# Mutating an antibody Fv against the ubiquitin-like domain of rice TFIID subunit 1

The target, the ubiquitin-like domain of transcription initiation factor TFIID subunit 1 from Oryza sativa subsp. japonica: MTAIVMTLGGKGVKFLVNAEETPLSVKSKASKKLEFKPSEKIKLFCSGKELQDDISLAMQNVRPNSILHVVRTEIHL

The starting Fv: VH: EVQLQESGPSLVKPSQTLSLTCSVTGDSVARNVWNWIRKFPGNKLEYMGYINENGITIYNPSLKSRISITRDTSKNQYYLQLNSVTTEDTATYYCARRGEYKPGLYWGQGTTLTVSS VL: DVLMTQTPLSLPVSLGDQASISCRSSQSYHDELARLALEWYLQKPGQSPKLLIYKASNRASGVPDRFSGSGSGTDFTLKISRVEAEDLGVYYCFQALPSSQTFGAGTKLELK

Backbone model:
Amino acid sequence: MTAIVMTLGGKGVKFLVNAEETPLSVKSKASKKLEFKPSEKIKLFCSGKELQDDISLAMQNVRPNSILHVVRTEIHL
Amino acid sequence: EVQLQESGPSLVKPSQTLSLTCSVTGDSVARNVWNWIRKFPGNKLEYMGYINENGITIYNPSLKSRISITRDTSKNQYYLQLNSVTTEDTATYYCARRGEYKPGLYWGQGTTLTVSS
Amino acid sequence: DVLMTQTPLSLPVSLGDQASISCRSSQSYHDELARLALEWYLQKPGQSPKLLIYKASNRASGVPDRFSGSGSGTDFTLKISRVEAEDLGVYYCFQALPSSQTFGAGTKLELK
Repeated sequence: MTAIVMTLGGKGVKFLVNAEETPLSVKSKASKKLEFKPSEKIKLFCSGKELQDDISLAMQNVRPNSILHVVRTEIHL
Repeated sequence: EVQLQESGPSLVKPSQTLSLTCSVTGDSVARNVWNWIRKFPGNKLEYMGYINENGITIYNPSLKSRISITRDTSKNQYYLQLNSVTTEDTATYYCARRGEYKPGLYWGQGTTLTVSS
Repeated sequence: DVLMTQTPLSLPVSLGDQASISCRSSQSYHDELARLALEWYLQKPGQSPKLLIYKASNRASGVPDRFSGSGSGTDFTLKISRVEAEDLGVYYCFQALPSSQTFGAGTKLELK
């Protein structure tokens, strides 16, 4: 399915994801496409809720052409 | 210095298509995020939609059946098309830029468009 | 969709007064996302809107420190500690999430 990953500024990319993929996989793809620093920690949101890394996109109600908001955050230990 | 200038007709008849141009200098429409917003009589603002650097468009759901936002990178312009207008579409129309590194929207001067018989 | 409710819609003041404007979201987004997407704009008479506050509490470049923003979740506030004549106009809150960008109805700050 197609997912749209966007920053809050509206910079964004479309790419294909498997519905059984996890947000962790999507974060990696989005970080490369949007040229984030490898040291930055990333959160993904769909419909205003943070996606949990260990649950598939489909199980968290991500659908074709869903907009996923990406937010960069400080590094945590 | 970035400048945005809206242009187009000041009067359109009901049922026609509204078409506006935003001419951009000091930046490229191939980069950043290019928005349309309108202000109704009575000072209400409505966000209409944008086109981003990858050509992705996002539209206000209330306008989705009628709105189209496009761009021409060779002319450094982006456009608003709104179909099937009514008198309720009478407003001042603004184009606006959102950059990655500067916060918020940077607005053009606005152009007033009246829908009237 | 998201509704942004501003109160009051009209705020008559004397110069030197403190002013406070509330903005409330109809949807409860994650606190961090809601805060990062919340902006305030001022439109002075005869001018285009200009950014005052971004990320709920950060003043834009050139905005005096008498302006302050606060809030989280669904409730946000803009305060002006001492109103000056140049502060008159219409204030808008704006939720800048790319999938649901929405303005509040505006608050007209005007002299009594």

The site was a face of strands and two loops. The heavy chain sat over the hairpin from Met6 to Lys14, including its glycine-rich turn, and H:Glu100 formed salt bridges with Lys11 and Arg72. The light chain covered Leu8, Phe45, Gly48, Ile67, His69 and Val71, and paired L:Glu32 with Lys43.

Residues prefixed H: or L: belong to the binder's heavy or light chain, numbered sequentially along each; unprefixed residues are the target's. Each trial was compared with the template, the best design up to that point. All structures and binding outcomes here were computed, and none was measured.

## Trial 1: threonine in place of L:Leu97

Against the template, threonine in place of L:Leu97 was predicted to be about equivalent, and it was not kept. The leucine, in CDR-L3, had packed against His69, whereas threonine only grazed His69 and Leu8. L:Tyr29 also lost Ser47. Apparently neither lost contact contributed much.

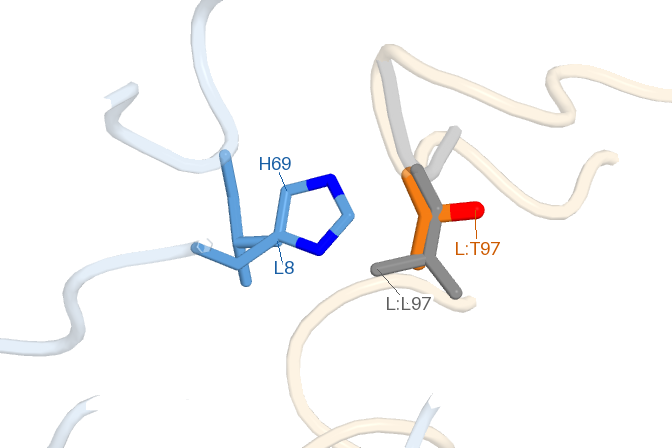
Threonine in place of L:Leu97 near Leu8 and His69, with the old side chain gray, the new one orange and target residues blue. Here and below, any dashes link polar atoms that lie close in one sampled model; the text counts only contacts that most of the models share.

## Trial 2: isoleucine in place of L:Leu33

With isoleucine in place of L:Leu33, the modelled grip was no tighter or looser, so the template stood. This CDR-L1 side chain still lay against Leu8 and Phe45, trading Gly48 for His69. The hydrophobic patch seemed to accept either branching pattern at this size.

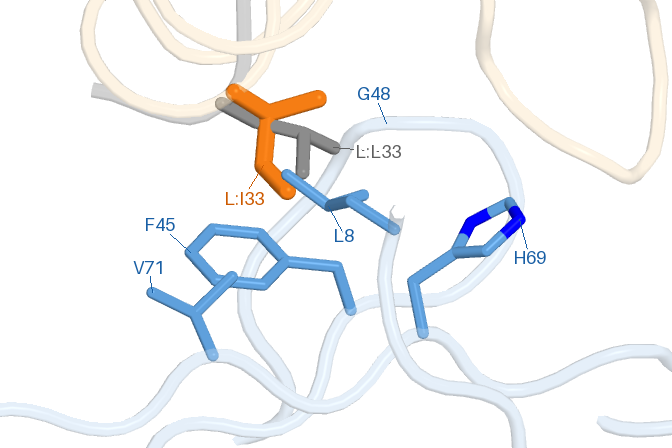
Isoleucine in place of L:Leu33 among Leu8, Phe45, Gly48, His69 and Val71.

## Trial 3: aspartate in place of H:Glu53, asparagine in place of L:His30, glycine in place of L:Ala96

Given these three mutations, the Fv was expected to bind more strongly, and it became the template. Each smaller residue did much what its predecessor had done. H:Asp53 lay against Lys11, L:Asn30 kept the Phe45 contact and the backbone hydrogen bond to Gly48, and L:Gly96 just brushed Leu8.

Elsewhere H:Val33 gained Lys11, while L:Tyr29 lost Ser47 and L:Pro98 lost Met6. These shifts did not clearly explain the gain, and no single mutation could be credited.

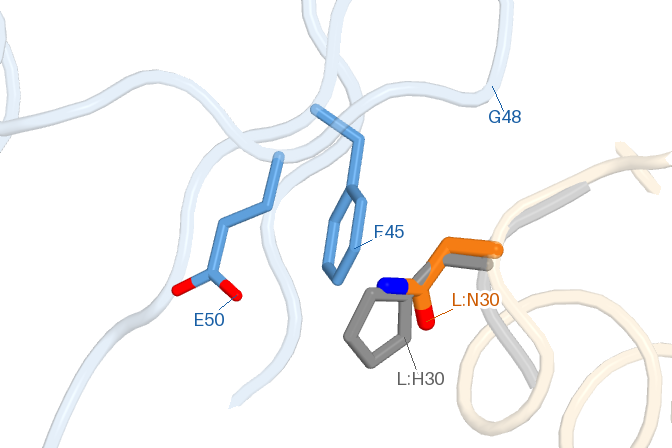
Asparagine in place of L:His30 beside Phe45, Gly48 and Glu50.

## Trial 4: tyrosine in place of H:Asn52, alanine in place of L:Leu33

This pair came out far worse than the template in the prediction and was dropped. H:Asn52 had hydrogen-bonded to the Gly10 backbone, and L:Leu33 had covered Leu8, Phase-facing Gly48 and Phe45. The variant could not be placed reliably on the target, so its contacts were unknown. Crowding at the turn or uncovering the hydrophobic patch could each have been responsible.

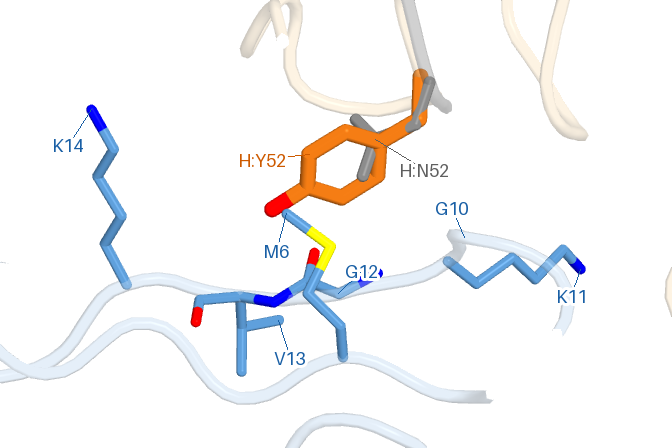
Tyrosine in place of H:Asn52, laid onto the template's pose near Met6 and Gly10 through Lys14.

## Trial 5: glycine in place of H:Asn54

The predicted hold was about the same with glycine in place of H:Asn54, and the asparagine stayed. Its hydrogen bond from CDR-H2 to the Gly12 backbone vanished, and glycine made no lasting contact. That bond may have been worth little more than the bonds to water it displaced.

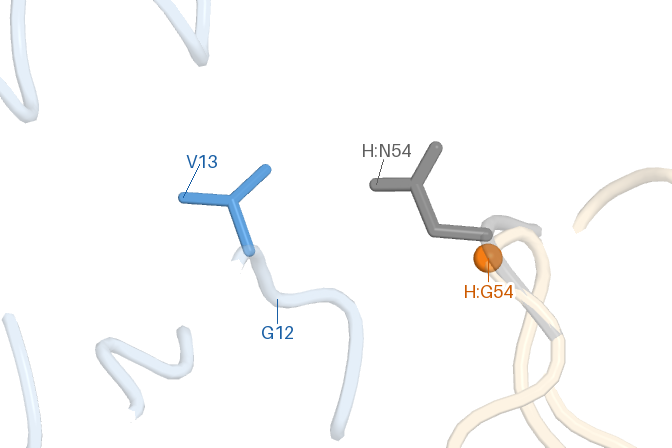
Glycine in place of H:Asn54 near Gly12 and Val13.

## Trial 6: tyrosine in place of H:Asn52

With this mutation alone, the Fv was computed to bind about as strongly, leaving the template unchanged. The ring gave up the Gly10 hydrogen bond and rested on Lys11 and Gly12, while H:Asp53 lost Lys11. Since tyrosine was tolerated, the large loss in trial 4 probably came from L:Ala33, by itself or in combination with the tyrosine.

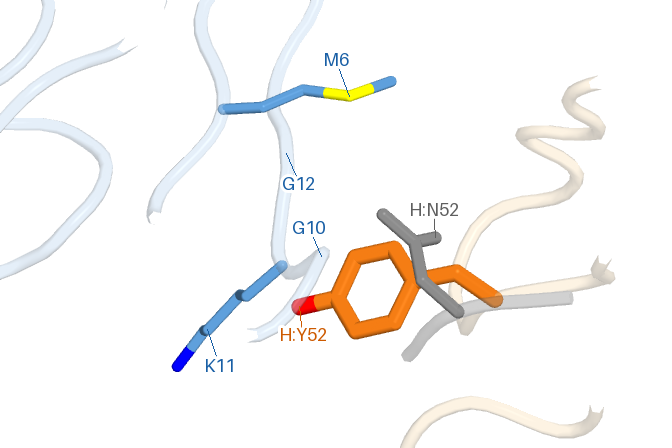
Tyrosine in place of H:Asn52 beside Met6, Gly10, Lys11 and Gly12.

## Trial 7: leucine in place of H:Val33, leucine in place of H:Ile56, aspartate in place of L:Leu97

Set against the template, this combination was predicted to be worse and was discarded. H:Leu33 kept Gly10 but lost Lys11, as did H:Asp53. H:Leu56 touched Ile4 instead of Val13 and Lys14. L:Asp97 added a hydrogen bond to His69, and L:Pro98 regained Met6. Loosened packing along the hairpin may have outweighed those gains, though the mutations were not separated.

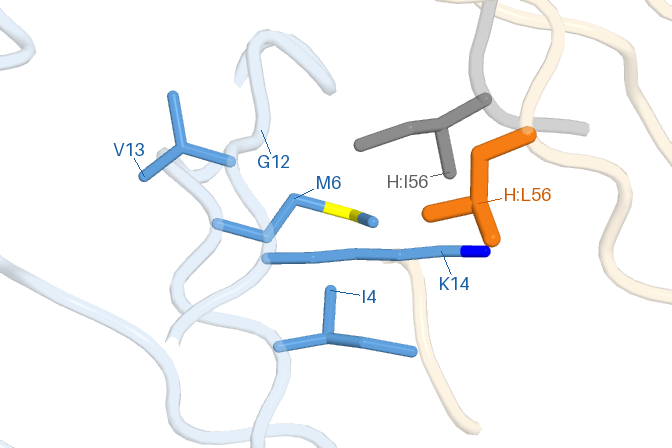
Leucine in place of H:Ile56 among Ile4, Met6, Gly12, Val13 and Lys14.

## Trial 8: asparagine in place of H:Asp53

Asparagine in place of H:Asp53 left the computed grip essentially unchanged and was not adopted. The amide stayed against Lys11 and added a hydrogen bond to the Gly12 backbone. However, H:Tyr50 lost its bond to Gly10, H:Ile56 lost Val13 and H:Ile58 lost Met6. A negative charge here appeared dispensable despite the neighbouring lysine.

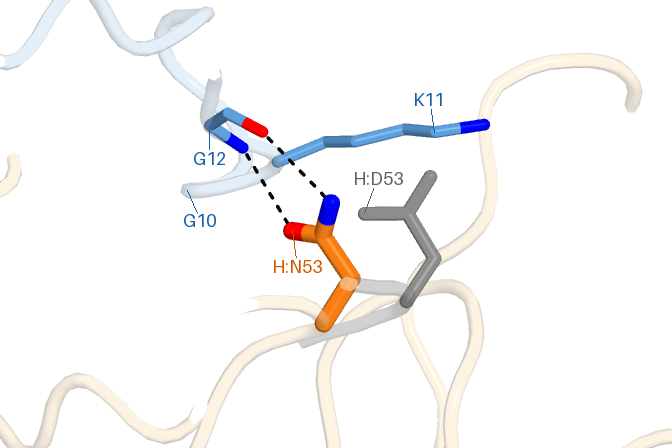
Asparagine in place of H:Asp53 beside Gly10, Lys11 and Gly12.

## Trial 9: lysine in place of H:Ile56, tyrosine in place of L:Asn30, isoleucine in place of L:Leu36

So mutated, the Fv was expected to bind less strongly, and the template remained. H:Lys56 abandoned Val13 and Lys14, perhaps repelled by the latter. L:Tyr30 touched Gly48 but lost both the backbone bond and Phe45, while L:Ile36 kept Leu8 and Val71.

H:Ile58, L:Tyr29 and L:Leu97 also lost contacts. H:Glu100 gained Thr7 and H:Val33 gained Gly9, apparently too little to offset losses on both chains.

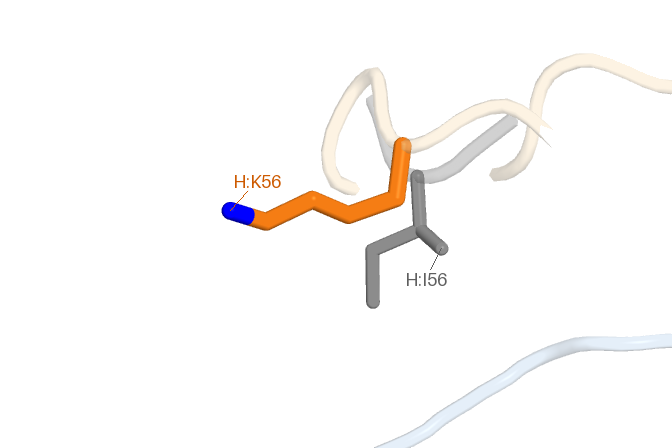
Lysine in place of H:Ile56, with the old binder laid onto the new pose and no target residue close enough to draw.

## Trial 10: glutamate in place of H:Gly55, aspartate in place of H:Gly99

The prediction rated this pair better than the template, and both mutations were carried forward. Neither position, in CDR-H2 and CDR-H3 respectively, contacted the target steadily before or after. Instead, H:Glu100 gained packing and a hydrogen bond with Thr7, and L:Ser99 bonded to His69.

Replacing glycines may have steadied the loops, or the added acids may have suited this lysine-rich target. Either effect would have been indirect, and neither mutation was tested alone.

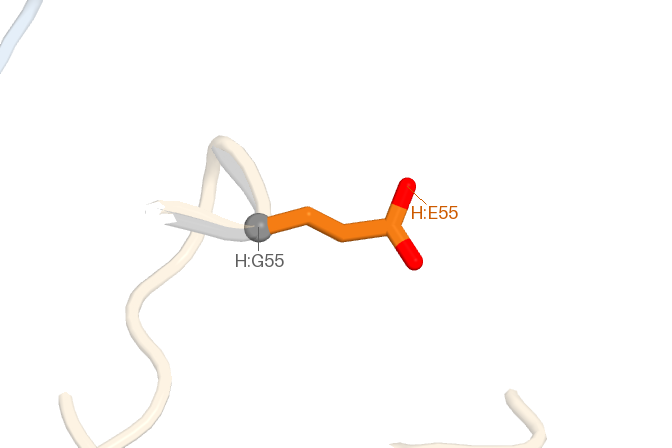
Glutamate in place of H:Gly55, with no target residue close enough to draw.

## Trial 11: aspartate in place of L:Asn30, tryptophan in place of L:Leu33

This variant's modelled grip was looser, and it was set aside. L:Trp33 reached His69 and Val71 as well as the leucine's partners. L:Asp30 kept the Gly48 bond but left Phe45 for Lys49 and the Glu50 backbone.

L:Glu32 now lay close to the like charge of Glu50, H:Ile56 lost Lys14, and L:Ser99 lost Ile67 and His69. The bulky ring, the extra acid or both may have disturbed the fit.

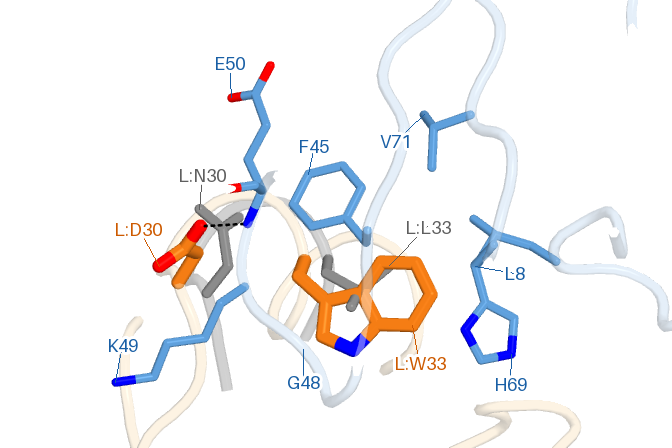
Tryptophan in place of L:Leu33 and aspartate in place of L:Asn30, near Leu8, Phe45, Gly48, Glu50 and His69.

## Trial 12: methionine in place of H:Arg98

With methionine in place of H:Arg98, the Fv was predicted to bind more strongly, giving a new template. Both side chains packed against Gly9. L:Pro98 lost Gly10 but gained a backbone hydrogen bond to His69, while L:Ser99 lost His69 and Ile67. Arginine had formed no salt bridge with the target, so methionine plausibly supplied the same packing without the cost of burying a charge.

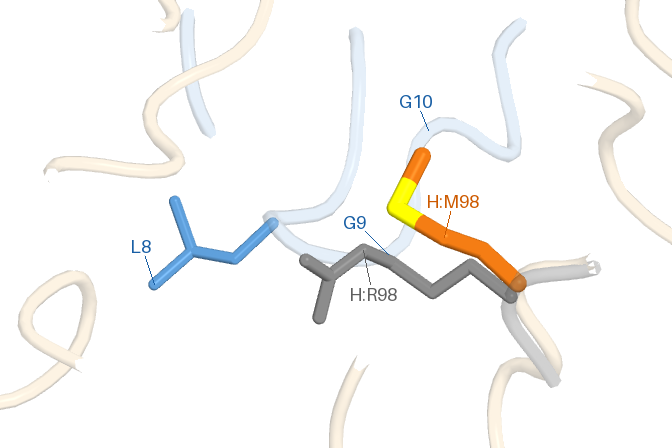
Methionine in place of H:Arg98 beside Leu8, Gly9 and Gly10.

## Trial 13: tyrosine in place of H:Asp53, isoleucine in place of L:Leu36, methionine in place of L:Leu97

Compared with the template, these three were computed to be far worse, and none was kept. H:Tyr53 retained Lys11 and bonded to the Gly12 backbone, L:Ile36 retained Leu8 and Val71, and L:Met97 added Leu8 to His69. H:Tyr50 lost its Gly10 bond, but that had also happened in trial 8 without evident cost. The contacts did not account for so large a drop.

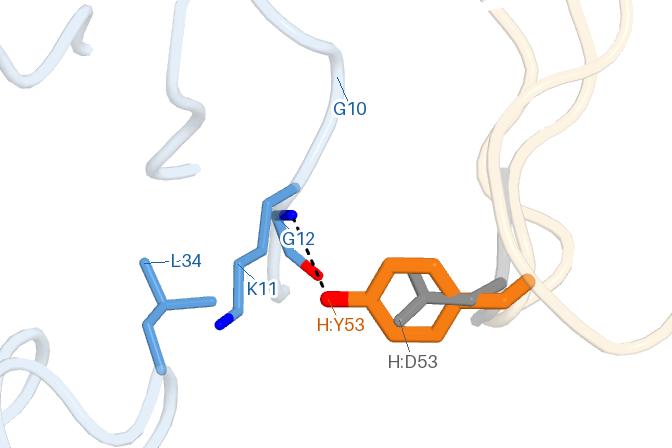
Tyrosine in place of H:Asp53 near Gly10, Lys11, Gly12 and Leu34.

## Trial 14: arginine in place of H:Met98, glutamate in place of L:Asp31

The predicted grip loosened with this pair, so the template held. Arginine again lay on Gly9, and the CDR-L3 contacts reverted to their arrangement before trial 12. Neither acid at L:31 had a stable target contact. The result fitted a preference for methionine at H:98, although the glutamate may have contributed.

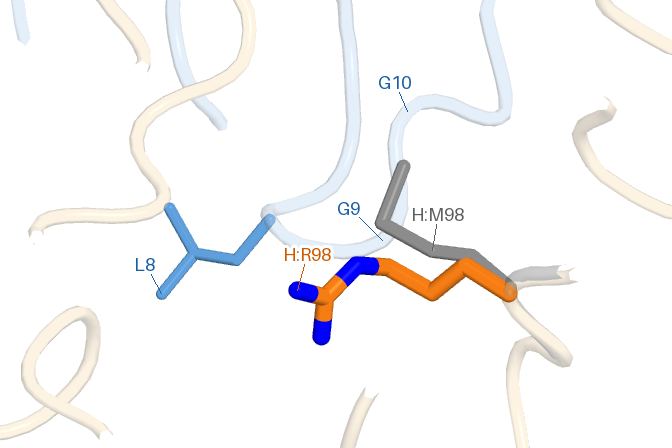
Arginine in place of H:Met98 beside Leu8, Gly9 and Gly10.

## Trial 15: isoleucine in place of H:Val33, lysine in place of H:Glu100, aspartate in place of L:Asn30

Carrying these mutations, the Fv was expected to bind less strongly, and they were dropped. H:Ile33 kept Gly10. H:Lys100 lost the Thr7 contacts and the Arg72 salt bridge, and placed a positive charge near Lys11. L:Asp30 kept Phe45 and Gly48 but sat near Glu50. The two like-charge pairs and the lost bridge were the likely causes, in unknown shares.

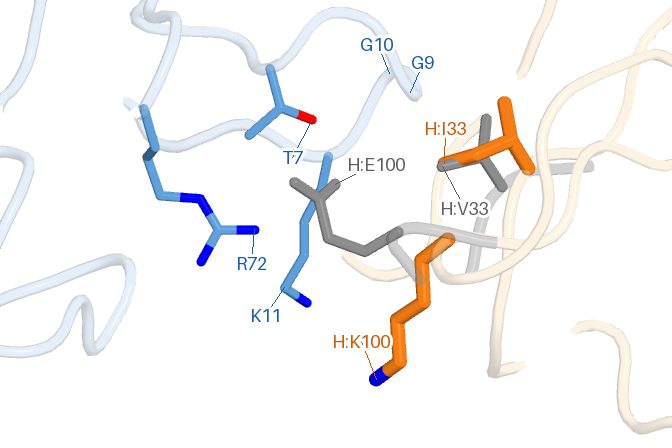
Lysine in place of H:Glu100 and isoleucine in place of H:Val33, near Thr7, Gly9, Gly10, Lys11 and Arg72.

## The best design

The template from trial 12 was the best overall, predicted to bind far better than the starting Fv and with a confidently modelled interface. It carried H:Asp53, H:Glu55, H:Met98, H:Asp99, L:Asn30 and L:Gly96.

Its sequence: VH: EVQLQESGPSLVKPSQTLSLTCSVTGDSVARNVWNWIRKFPGNKLEYMGYINDNEITIYNPSLKSRISITRDTSKNQYYLQLNSVTTEDTATYYCARMDEYKPGLYWGQGTTLTVSS VL: DVLMTQTPLSLPVSLGDQASISCRSSQSYNDELARLALEWYLQKPGQSPKLLIYKASNRASGVPDRFSGSGSGTDFTLKISRVEAEDLGVYYCFQGLPSSQTFGAGTKLELK

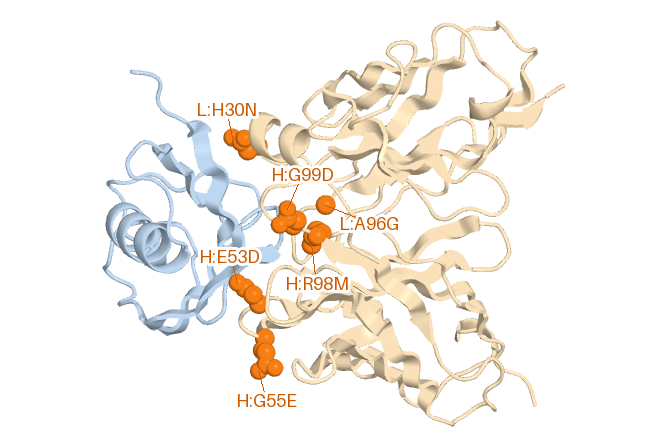
The final complex, with the target pale blue, the binder pale orange and side chains that differ from the start as orange spheres.

## What this target wants from a binder

The predictions favored a medium aliphatic side chain, leucine or isoleucine, at L:33 over Leu8 and Phe45, with L:Leu36 beside it on Leu8 and Val71. On the hairpin they favored neutral methionine over arginine at H:98, and the best design retained H:Tyr50, H:Ile56 and H:Ile58 along Met6 to Lys14.

Its polar anchors were H:Glu100 with Thr7 and Arg72, L:Glu32 with Lys43, and the backbones of L:Asn30 and L:Pro98 with Gly48 and His69. Acids replacing the glycines at H:55 and H:99 were favored as a pair. H:52, H:53, H:54 and L:97 each tolerated the single mutation tried there.

The features to avoid were lysine at H:56 or H:100, aspartate at L:30 near Glu50, and a very small or very large residue at L:33, though each was seen only alongside other mutations. Extra contacts alone did not reliably improve predicted binding.